# Fitting a nanobody to the helical face of an Enterococcaceae PTS EIIA domain

## The target and its site

The target is a PTS EIIA type-4 domain-containing protein from Enterococcaceae, and the sequence here may be one domain of a longer chain. Proteins of this family work in the phosphate relay that bacteria use to take up sugars. The binder is a nanobody, a single antibody domain of 113 residues. Its numbering runs sequentially along the chain and does not follow an antibody scheme.

Every structure and every outcome below is computed; nothing has been measured in the laboratory.

Target sequence: MLDILLLSHGKLAAGLLDSYNMIVGENDRVSAIGLTDEGIGLFRERLQQYMADKKDRVTLILTDIKGGTPFNEAYNLLLQHPEDIKVVTGMNLPMLIELGMKLEGQTSLSELYADVINVGKEAVSGIEELSQDTDDDIDF

Starting nanobody, the first parent sequence: QVQLQESGGGLVQAGGSLRLSCAASGNISSIQVMGWYRQAPGKEREFVAAIIDEDYILYADSVKGRFTISRDNAKNTVYLQMNSLKPEDTAVYYCASNNFGYWGQGTQVTVSS

Structure prediction before any mutation:
């Protein structure tokens, strides 16, 4: 059984999960824990409780940035459970959508790990105007 | 409550094409995601393709380049165009909406060699 855990500074993880639920629907295999003003101690307690509740499960952890407490705690879990944990940083909504859709079918942690990294990178793009020659406007 | 109805399945020779349809009805005002899953006999269900809103699209690697998902919002219908079909594409194809956990009854696709 594979689960998804979102970790972030502040409410980012919860906000991504809220947007995910709006688009894809609620999924009890996707969870979010944020580091808030309540402090690092409570964050660790919530993370420990999550891991206890999901004992013997495979978990893909998404974090906001590389570094800081959410990432460091995720990395510590990876080191403790290298066969059951993978960690990806720089999470965004397209990454979570891809994971959620694939959880409804048969998939492996290794496949999801590779897929989500590619999706996250490809989701970031600049938008350019086509045929936006503004020579007429510039002549002002 | 949402109802999903698949159609367009059938028997086709390898290399052939089929177009599946999934019509959604009922209380669908906030449905954003429609997707296709398939299940071969004795195997677990697997993801095939999904479309979000107008054209945010996902495919399983096994079908990329051969299958095309599309959506007609006026008809609340999602299509799966399946080209270059292979015997391993043989399965019951299910339409799903993850917003509400709704699934269709399935349509059989059989690809003969």
């Amino acid at each position: 059984m594979l689960d998804i855990l979102l970790l972030s500074h502040g409410k980012l993880a919860a906000g991504l999960l809220d947007s995910y639920n709006m688009i894809v629907g609620e999924n009890d295999r996707v969870s979010a824990i944020g580091l808030t003003d309540e402090g690092i101690g409570l964050f660790r307690e919530r993370l420990q409780q999550y891991m206890a509740d999901k004992k013997d499960r495979v978990t893909l952890i998404l974090t906001d940035i590389k570094g800081g407490t959410p990432f460091n705690e995720a990395y510590n879990l990876l080191l403790q459970h290298p066969e059951d944990i993978k960690v990806v940083t720089g999470m965004n909504l397209p990454m979570l959508i891809e994971l959620g859709m694939k959880l409804e079918g048969q998939t492996s942690l290794s496949e999801l790990y590779a897929d989500v990294i590619n999706v996250g990178k490809e989701a970031v793009s600049g938008i350019e105007e086509l045929s936006q020659d503004t020579d007429d406007d510039i002549d002002f | 409550q949402v109802q999903l109805q698949e159609s367009g399945g059938g028997l086709v020779q390898a290399g052939g094409s089929l177009r599946l349809s999934c019509a959604a009805s009922g209380n669908i005002s906030s449905i954003q995601v429609m997707g296709w899953y398939r299940q071969a006999p004795g195997k677990e269900r697997e993801f095939v393709a999904a479309i979000i809103d107008e054209d945010y699209i996902l495919y399983a690697d096994s079908v990329k380049g051969r299958f095309t998902i599309s959506r007609d919002n006026a008809k609340n219908t999602v299509y799966l165009q399946m080209n270059s079909l292979k015997p391993e594409d043989t399965a019951v194809y299910y339409c799903a909406s993850n917003n509400f956990g709704y699934w269709g009854q399935g349509t059989q696709v059989t690809v003969s060699s």

The site is mostly helical. One stretch of the target, N21 to V24, offers the hydrophobic side chains of I23 and V24, with G25 in the loop just after. A second, P94 to E104, offers P94, I97 and M101 along with the charged residues E98, K102 and E104. Q106 lies in the loop beyond.

The starting nanobody covers this surface with all three CDRs and part of its framework. In CDR1, Q32 and V33 lie against I23, and V33 also reaches V24 and M101. In CDR2, I52 meets I23 and I97, while L58 meets E98 and M101. In CDR3, the backbone of N99 hydrogen-bonds with the backbone of V24. The framework supplies most of the polar contacts: R45 forms a salt bridge with E104, the side chain of Y37 hydrogen-bonds to the backbone of M101, E44 rests on Q106, and F47 covers M101 and K102. One blemish is D61, which sits near the target's D115, so two negative charges face each other.

## The CDR3 tip beside V24 and G25

Trial 1 makes the mutation N98L. It is predicted to be strongly damaging, and the parent sequence stays as it was. In the parent, N98 only grazes the target's V24 and G25; with L98, the model no longer settles on a reliable placement of the nanobody. The old contacts are too light to explain a drop of this size.

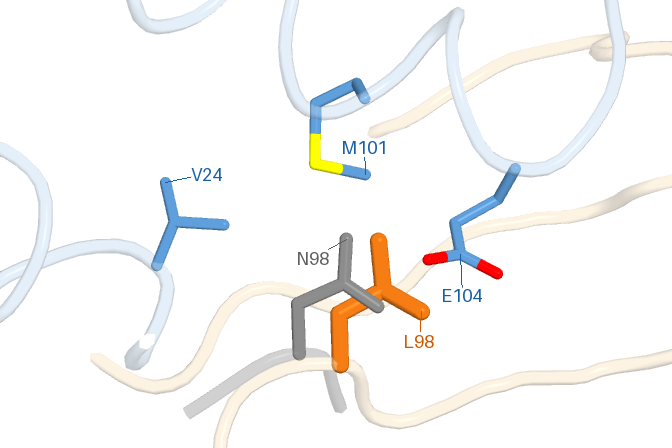
Close-up of N98L, with the old side chain gray, the new one orange and the target's V24, M101 and E104 blue. Dashes in these pictures mark polar contacts in a single prediction; a bond that most other predictions lack is treated as absent in the text.

Trial 2 pairs N98Y with N99T. The pair is inferior by the score, so the parent sequence is kept. N99 matters more to the parent's interface than N98, because it lies against V24 and its backbone hydrogen-bonds there. Neither new residue has a dependable modelled position. The bulk of Y98 may be hard to fit at this tight contact, but the trial does not separate the two mutations.

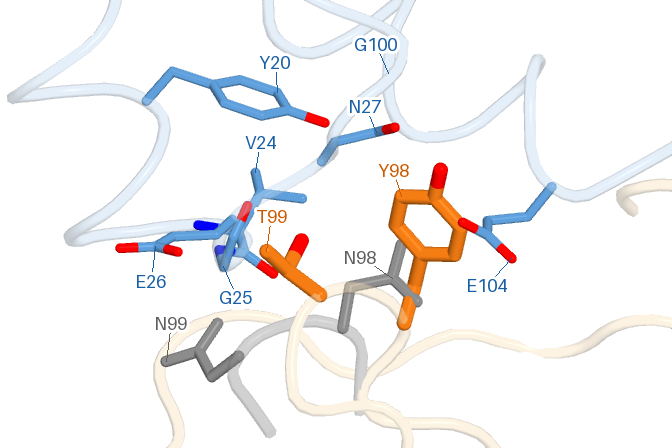
Close-up of N98Y and N99T, laid onto the earlier design's pose, with the target's V24, G25, E26 and E104 among the residues drawn.

## CDR2 along the helix from P94 to M101

Trial 3 makes the mutation L58I, which is superior by the score and becomes the parent sequence. L58 touches the target's E98 and M101, whereas I58 keeps only the contact with E98. The list of contacts gets shorter, so it does not explain the gain. What it does show is that a hydrophobic side chain of the same size, branched differently, still fits here.

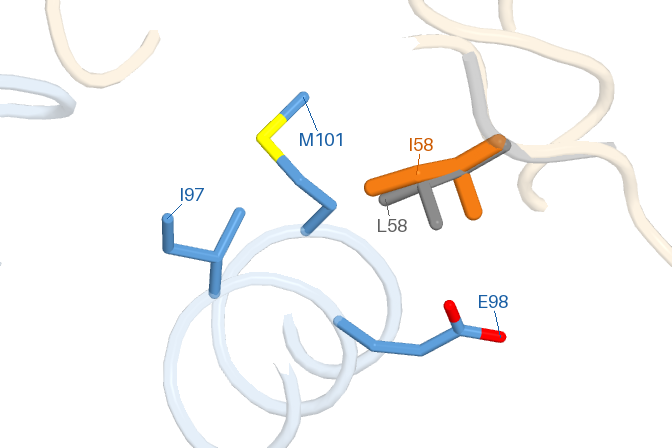
Close-up of L58I, with the target's I97, E98 and M101.

Trial 4 combines Y56D with Y59F, and the result is far inferior by the score. The parent sequence does not change. Y56 lies lightly against the target's P94 and I97, and Y59 lightly against K102; in the variant the modelled binding position is lost. A likely contributor is D56, which brings a negative charge to a nonpolar patch. Y59F removes only a hydroxyl, but its share cannot be ruled out.

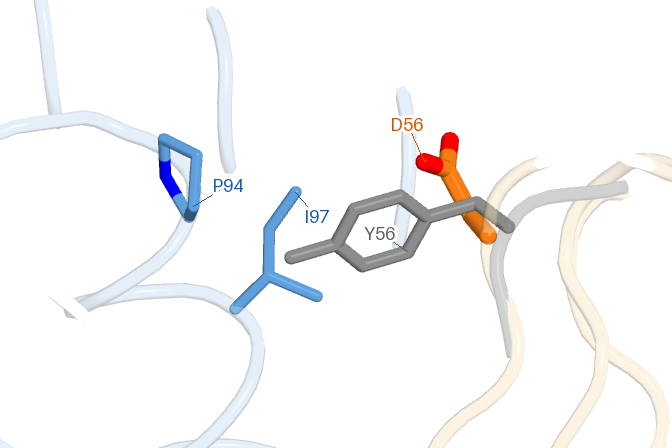
Close-up of Y56D, laid onto the earlier design's pose, with the target's P94 and I97.

## CDR3 and CDR1 around I23, V24 and E26

Trial 5 makes the mutation N99K. It is predicted to be tolerated, scoring about level with the parent sequence, which is retained. In the current parent, N99 rests on the target's G25, shares a backbone hydrogen bond with V24, and uses its side chain to hydrogen-bond to the backbone of E26. K99 gives up the E26 bond and keeps the rest. The positive charge of lysine near acidic E26 may offset that loss.

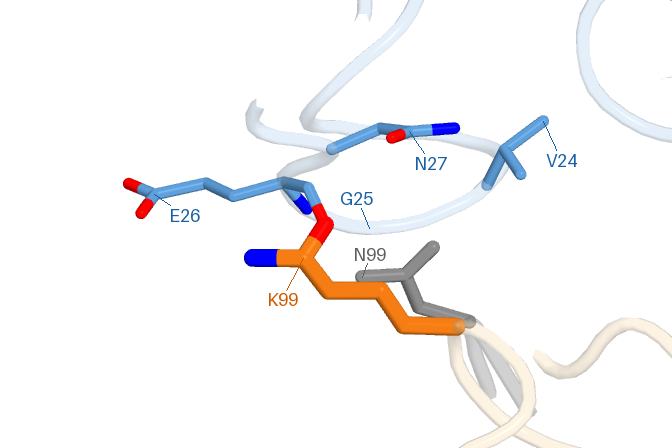
Close-up of N99K, with the target's V24, G25, E26 and N27.

Trial 6 brings together Y56L and N99D. This pair is predicted to be strongly damaging, and the parent sequence remains in place. Y56 has only slight contact with P94 and I97, while N99 holds V24, G25 and E26; the variant has no trustworthy modelled pose. D99 would put a negative charge near the target's E26, which is a plausible source of trouble, though Y56L is not cleared by this trial.

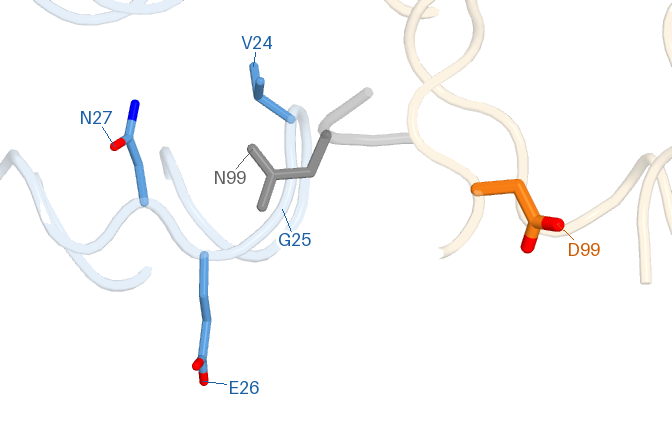
Close-up of N99D, laid onto the earlier design's pose, with the target's V24, G25, E26 and N27.

Trial 7 makes the mutation F100L, and the score hardly moves. The mutation is tolerated but not adopted. F100 lies against the target's M101 and E104; L100 keeps E104 and loses M101. Both side chains are hydrophobic, which may be why the exchange costs so little, and an aromatic ring does not seem essential here.

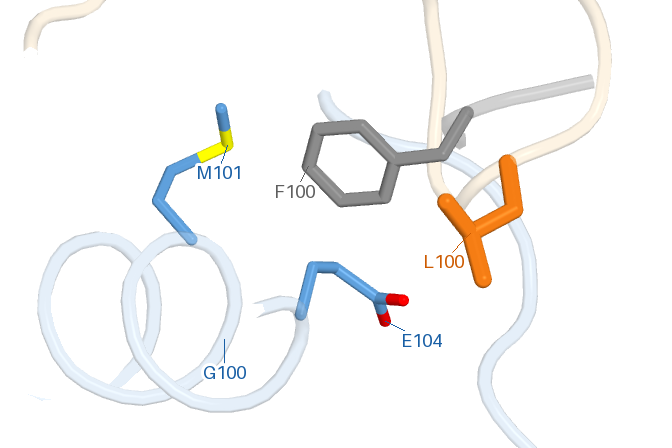
Close-up of F100L, with the target's G100, M101 and E104.

Trial 8 repeats F100L and adds N98I. Together they are inferior by the score, and the parent sequence holds. I98 touches V24 as lightly as N98 did, L100 again meets only E104, and Y56 gains a contact with I97. Since F100L alone is tolerated on this same parent, the loss probably comes from N98I, alone or in combination. The contacts themselves do not show why.

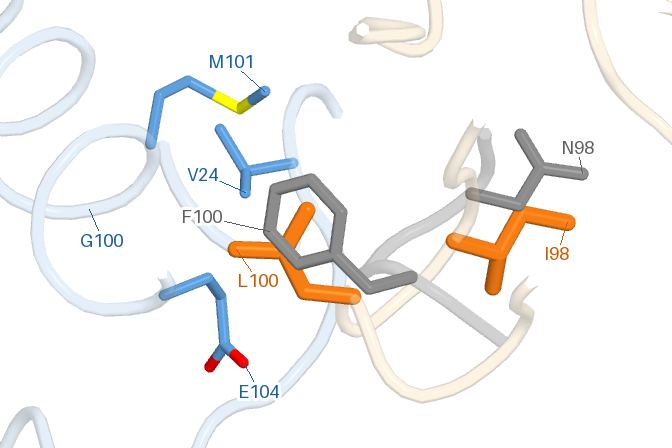
Close-up of N98I and F100L, with the target's V24, G100, M101 and E104.

Trial 9 joins V33A to N99K. The double mutant is predicted to be advantageous and is the new parent sequence. V33 presses on I23, V24 and M101; A33 leaves only faint contact with I23 and M101. K99 now touches M22 and V24 lightly, without the backbone hydrogen bond. Elsewhere, I52 gains I23, N98 gains V24, and W103 gains E104. N99K alone is neutral, so V33A, or its pairing with K99, probably matters. One possible reason is that the smaller side chain lets neighboring residues move closer.

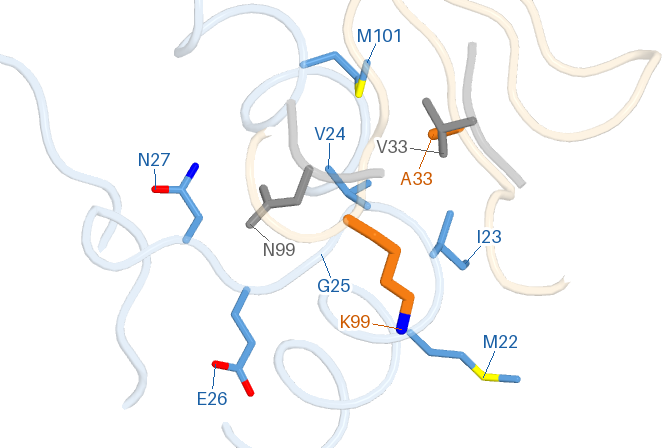
Close-up of V33A and N99K, with the target's M22, I23, V24, E26 and M101 among the residues drawn.

Trial 10 makes the mutation K99D, which is far inferior by the score, so the parent sequence stands. The contacts alone would suggest otherwise: D99 regains the backbone hydrogen bond with V24 and rests on G25, and F100 gains E104. Charge is the likelier explanation, since a positive side chain is replaced by a negative one close to the target's E26.

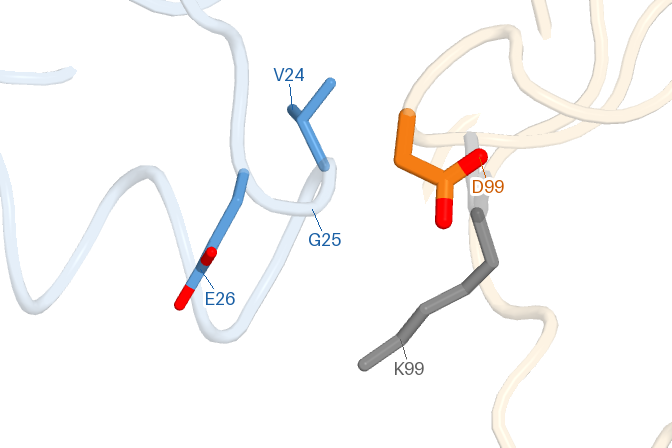
Close-up of K99D, with the old binder laid onto the new pose, and the target's V24, G25 and E26.

Trial 11 makes the mutation Q32K. It is predicted to be tolerated, with no real change in score, and the parent sequence is kept. Both Q32 and K32 lightly touch the target's M22 and I23. Neither polar side chain makes much of the hydrophobic I23, which may be why one does as well as the other.

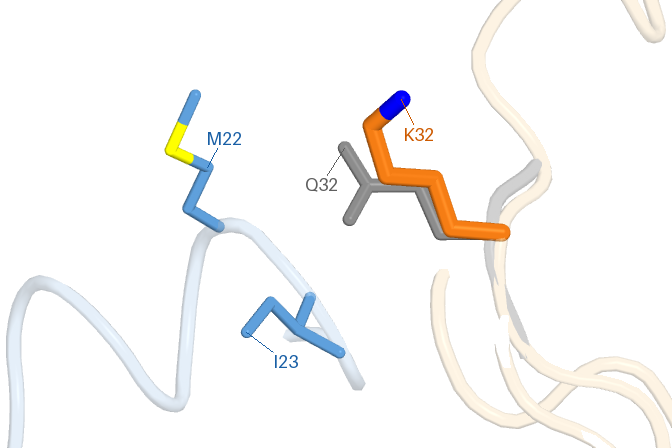
Close-up of Q32K, with the target's M22 and I23.

## CDR2 over I97, E98 and M101

Trial 12 makes three mutations at once: A50G, Y56L and Y59E. The set is predicted to be strongly damaging and is not carried forward. A50 sits firmly on M101, but G50 only skims it. L56 and E59 hold no lasting contact with the target, where the tyrosines had light ones with P94, I97 and K102. The whole nanobody shifts, and N98 loses V24. Glycine's missing side chain may weaken the hold on M101, but the three effects cannot be told apart.

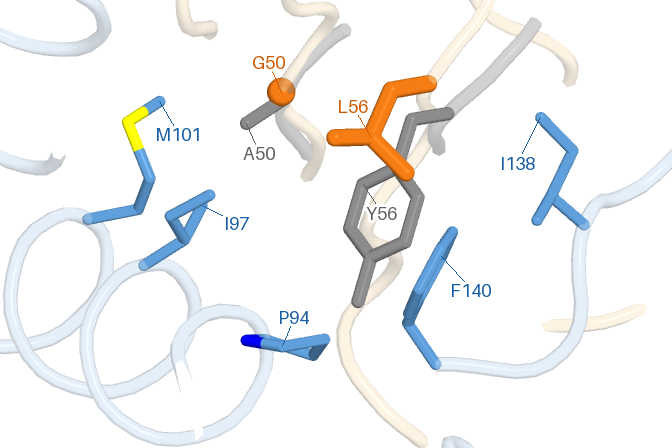
Close-up of A50G and Y56L, with the target's P94, I97, M101, I138 and F140.

Trial 13 makes the mutation I58Y. By the score it is far inferior, and the parent sequence is unchanged. I58 lies against the target's E98; with Y58, the model finds no dependable way to seat the nanobody. The simplest inference is size, as tyrosine is much larger than isoleucine and may not fit the space.

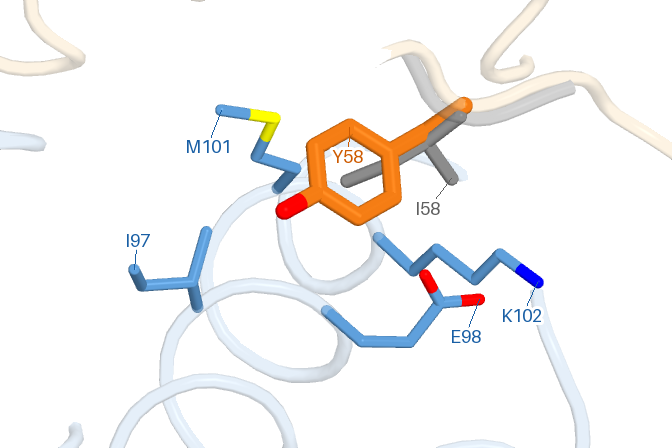
Close-up of I58Y, with the target's I97, E98, M101 and K102.

Trial 14 tests the same position with I58T, which is also predicted to be strongly damaging. The parent sequence continues. T58 exchanges the hydrophobic contact with E98 for a hydrogen bond to it, and Y56 gains I97. On paper that looks like a fair trade, yet the score falls steeply. Threonine is smaller and more polar than isoleucine, so lost hydrophobic contact is a reasonable inference.

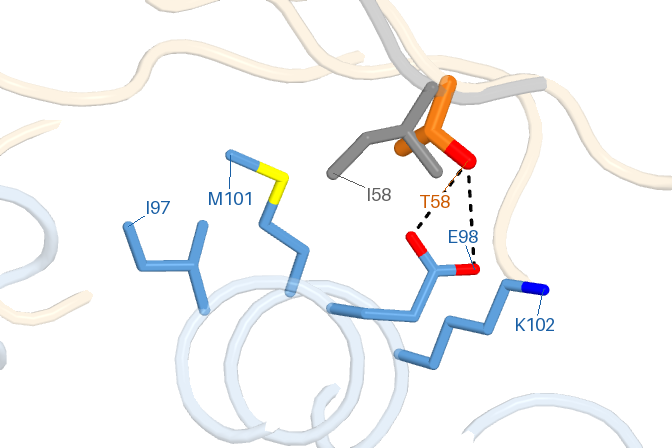
Close-up of I58T, with the target's I97, E98, M101 and K102.

## CDR3 over V24, M101 and E104

Trial 15 returns to N98L, now on a parent that carries A33, I58 and K99. Here the mutation is superior by the score, and it is carried forward. N98 touches only V24, whereas L98 reaches V24, M101 and E104. Y56 also gains contact with P94 and I97, and its side chain hydrogen-bonds to the backbone of P94; I52 loses I23. Leucine suits the nonpolar V24 and M101. The same mutation is damaging in trial 1, so its value depends on the surrounding sequence, though which of the earlier changes matters is not isolated.

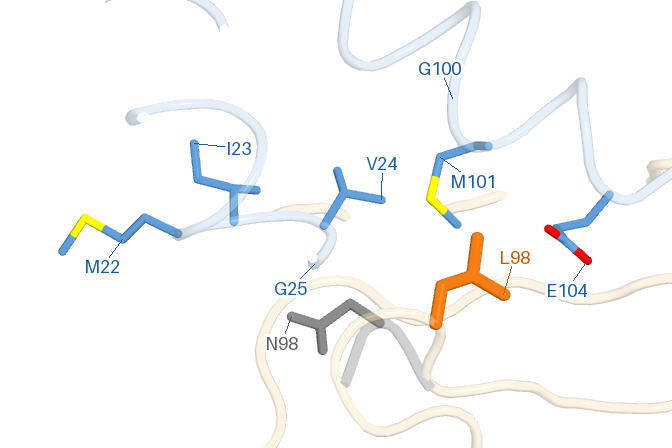
Close-up of N98L, with the target's I23, V24, M101 and E104 among the residues drawn.

## CDR2 and CDR1 between I23 and P94

Trial 16 makes the mutation I52V, predicted to be advantageous, and it becomes the parent sequence. I52 lies on I97, while V52 turns to I23 and I58 takes up the contact with I97. Y56 loses its hydrogen bond to P94 and its contact with I97. Valine is slightly smaller and just as nonpolar, which may ease the fit between the two helices, but the mixed contacts do not settle the matter.

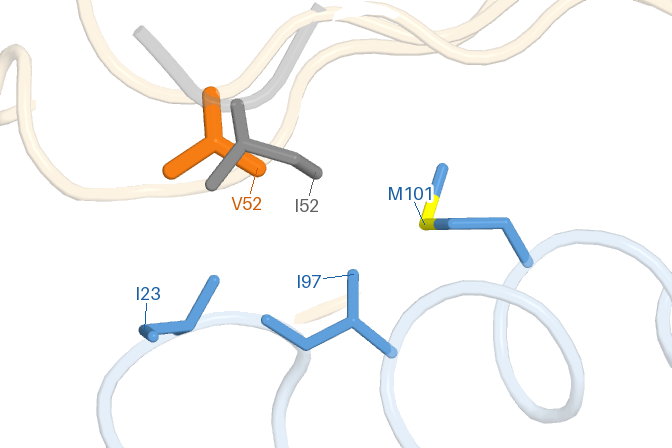
Close-up of I52V, with the target's I23, I97 and M101.

Trial 17 introduces Q32L, D53L and Y56M together. The trio is superior by the score and replaces the parent sequence. Q32 only brushes M22 and I23, and D53 has no lasting contact; L32 and L53 both settle on I23. M56 keeps P94 and adds I97. Around them, V52 moves from I23 to I97, I58 exchanges I97 for M101, and A33 loses I23. Two leucines on a hydrophobic isoleucine make good chemical sense, but this trial credits no single mutation.

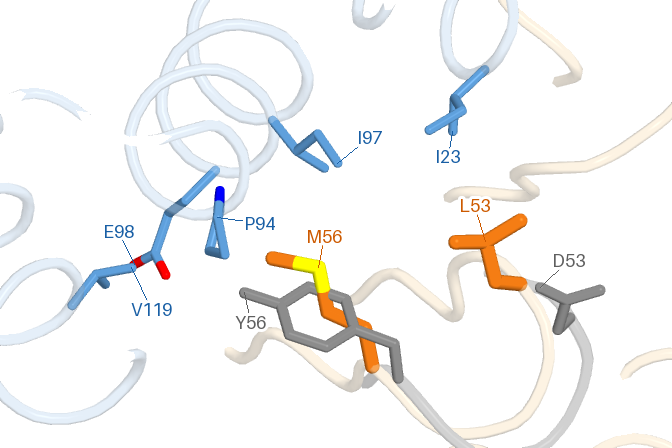
Close-up of D53L and Y56M, with the target's I23, P94, I97, E98 and V119.

Trial 18 makes the mutation M56Y, restoring the earlier tyrosine. It is tolerated, level with the parent sequence, which is retained. Y56 keeps P94 and loses I97. Both side chains can cover the nonpolar P94, which may be why they are interchangeable. It follows that the gain in trial 17 probably rests on Q32L and D53L, whose shares remain unseparated.

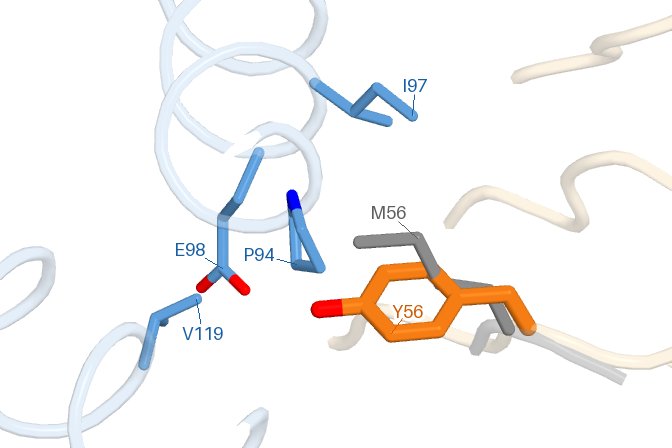
Close-up of M56Y, with the target's P94, I97, E98 and V119.

## The overall best sequence

The overall best is the sequence from trial 17, far superior to the starting nanobody by the score. It carries Q32L, V33A, I52V, D53L, Y56M, L58I, N98L and N99K. In its modelled complex, the K99 side chain hydrogen-bonds to the backbone of M22, and the K99 backbone pairs with V24.

Overall best nanobody: QVQLQESGGGLVQAGGSLRLSCAASGNISSILAMGWYRQAPGKEREFVAAIVLEDMIIYADSVKGRFTISRDNAKNTVYLQMNSLKPEDTAVYYCASLKFGYWGQGTQVTVSS

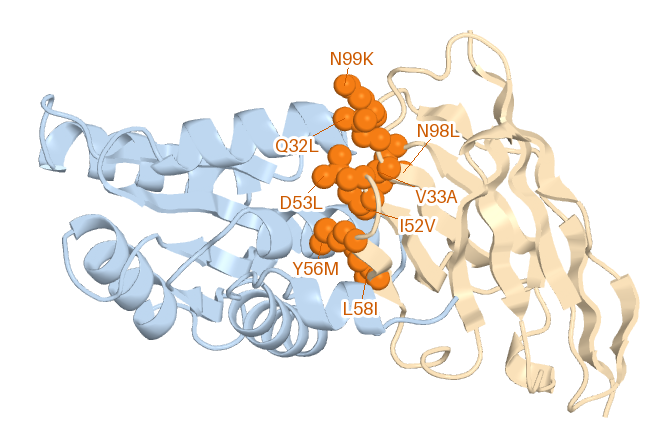
The whole final complex, target pale blue and binder pale orange, with the side chains that differ from the start as orange spheres.

## What this target wants from a binder

The predictions favor a hydrophobic surface over I23, V24, I97 and M101, held in place by a polar framework edge. That edge, with R45 on E104, Y37 on the backbone of M101, E44 on Q106 and F47 over M101 and K102, is present at both start and finish. No trial alters it, so keeping it is the cautious choice.

Position 58 gives the clearest lesson. It favors isoleucine, with leucine somewhat behind, while tyrosine and threonine are both strongly damaging. A new hydrogen bond to E98 does not rescue threonine.

Position 99 accepts asparagine or lysine. Aspartate is strongly damaging when tested alone, so a negative charge near E26 is best avoided. The unresolved closeness of D61 and D115 is another reason not to add acids without care.

Position 98 favors leucine, but only in the later background; isoleucine and tyrosine appear only in inferior combinations on earlier parents. A mutation that fails once can merit another test after its neighbors change.

Small, nonpolar side chains are favored at 52, where valine beats isoleucine, and probably at 33, where alanine was tested only together with K99. Leucines at 32 and 53 are favored as a pair over I23, while lysine at 32 is merely neutral.

Position 56 takes tyrosine or methionine equally well. Aspartate and leucine there occur only in failed combinations, so they are suspect rather than excluded. The same doubt covers glycine at 50 and changes at 59. At 100, phenylalanine and leucine score alike, which leaves some freedom there.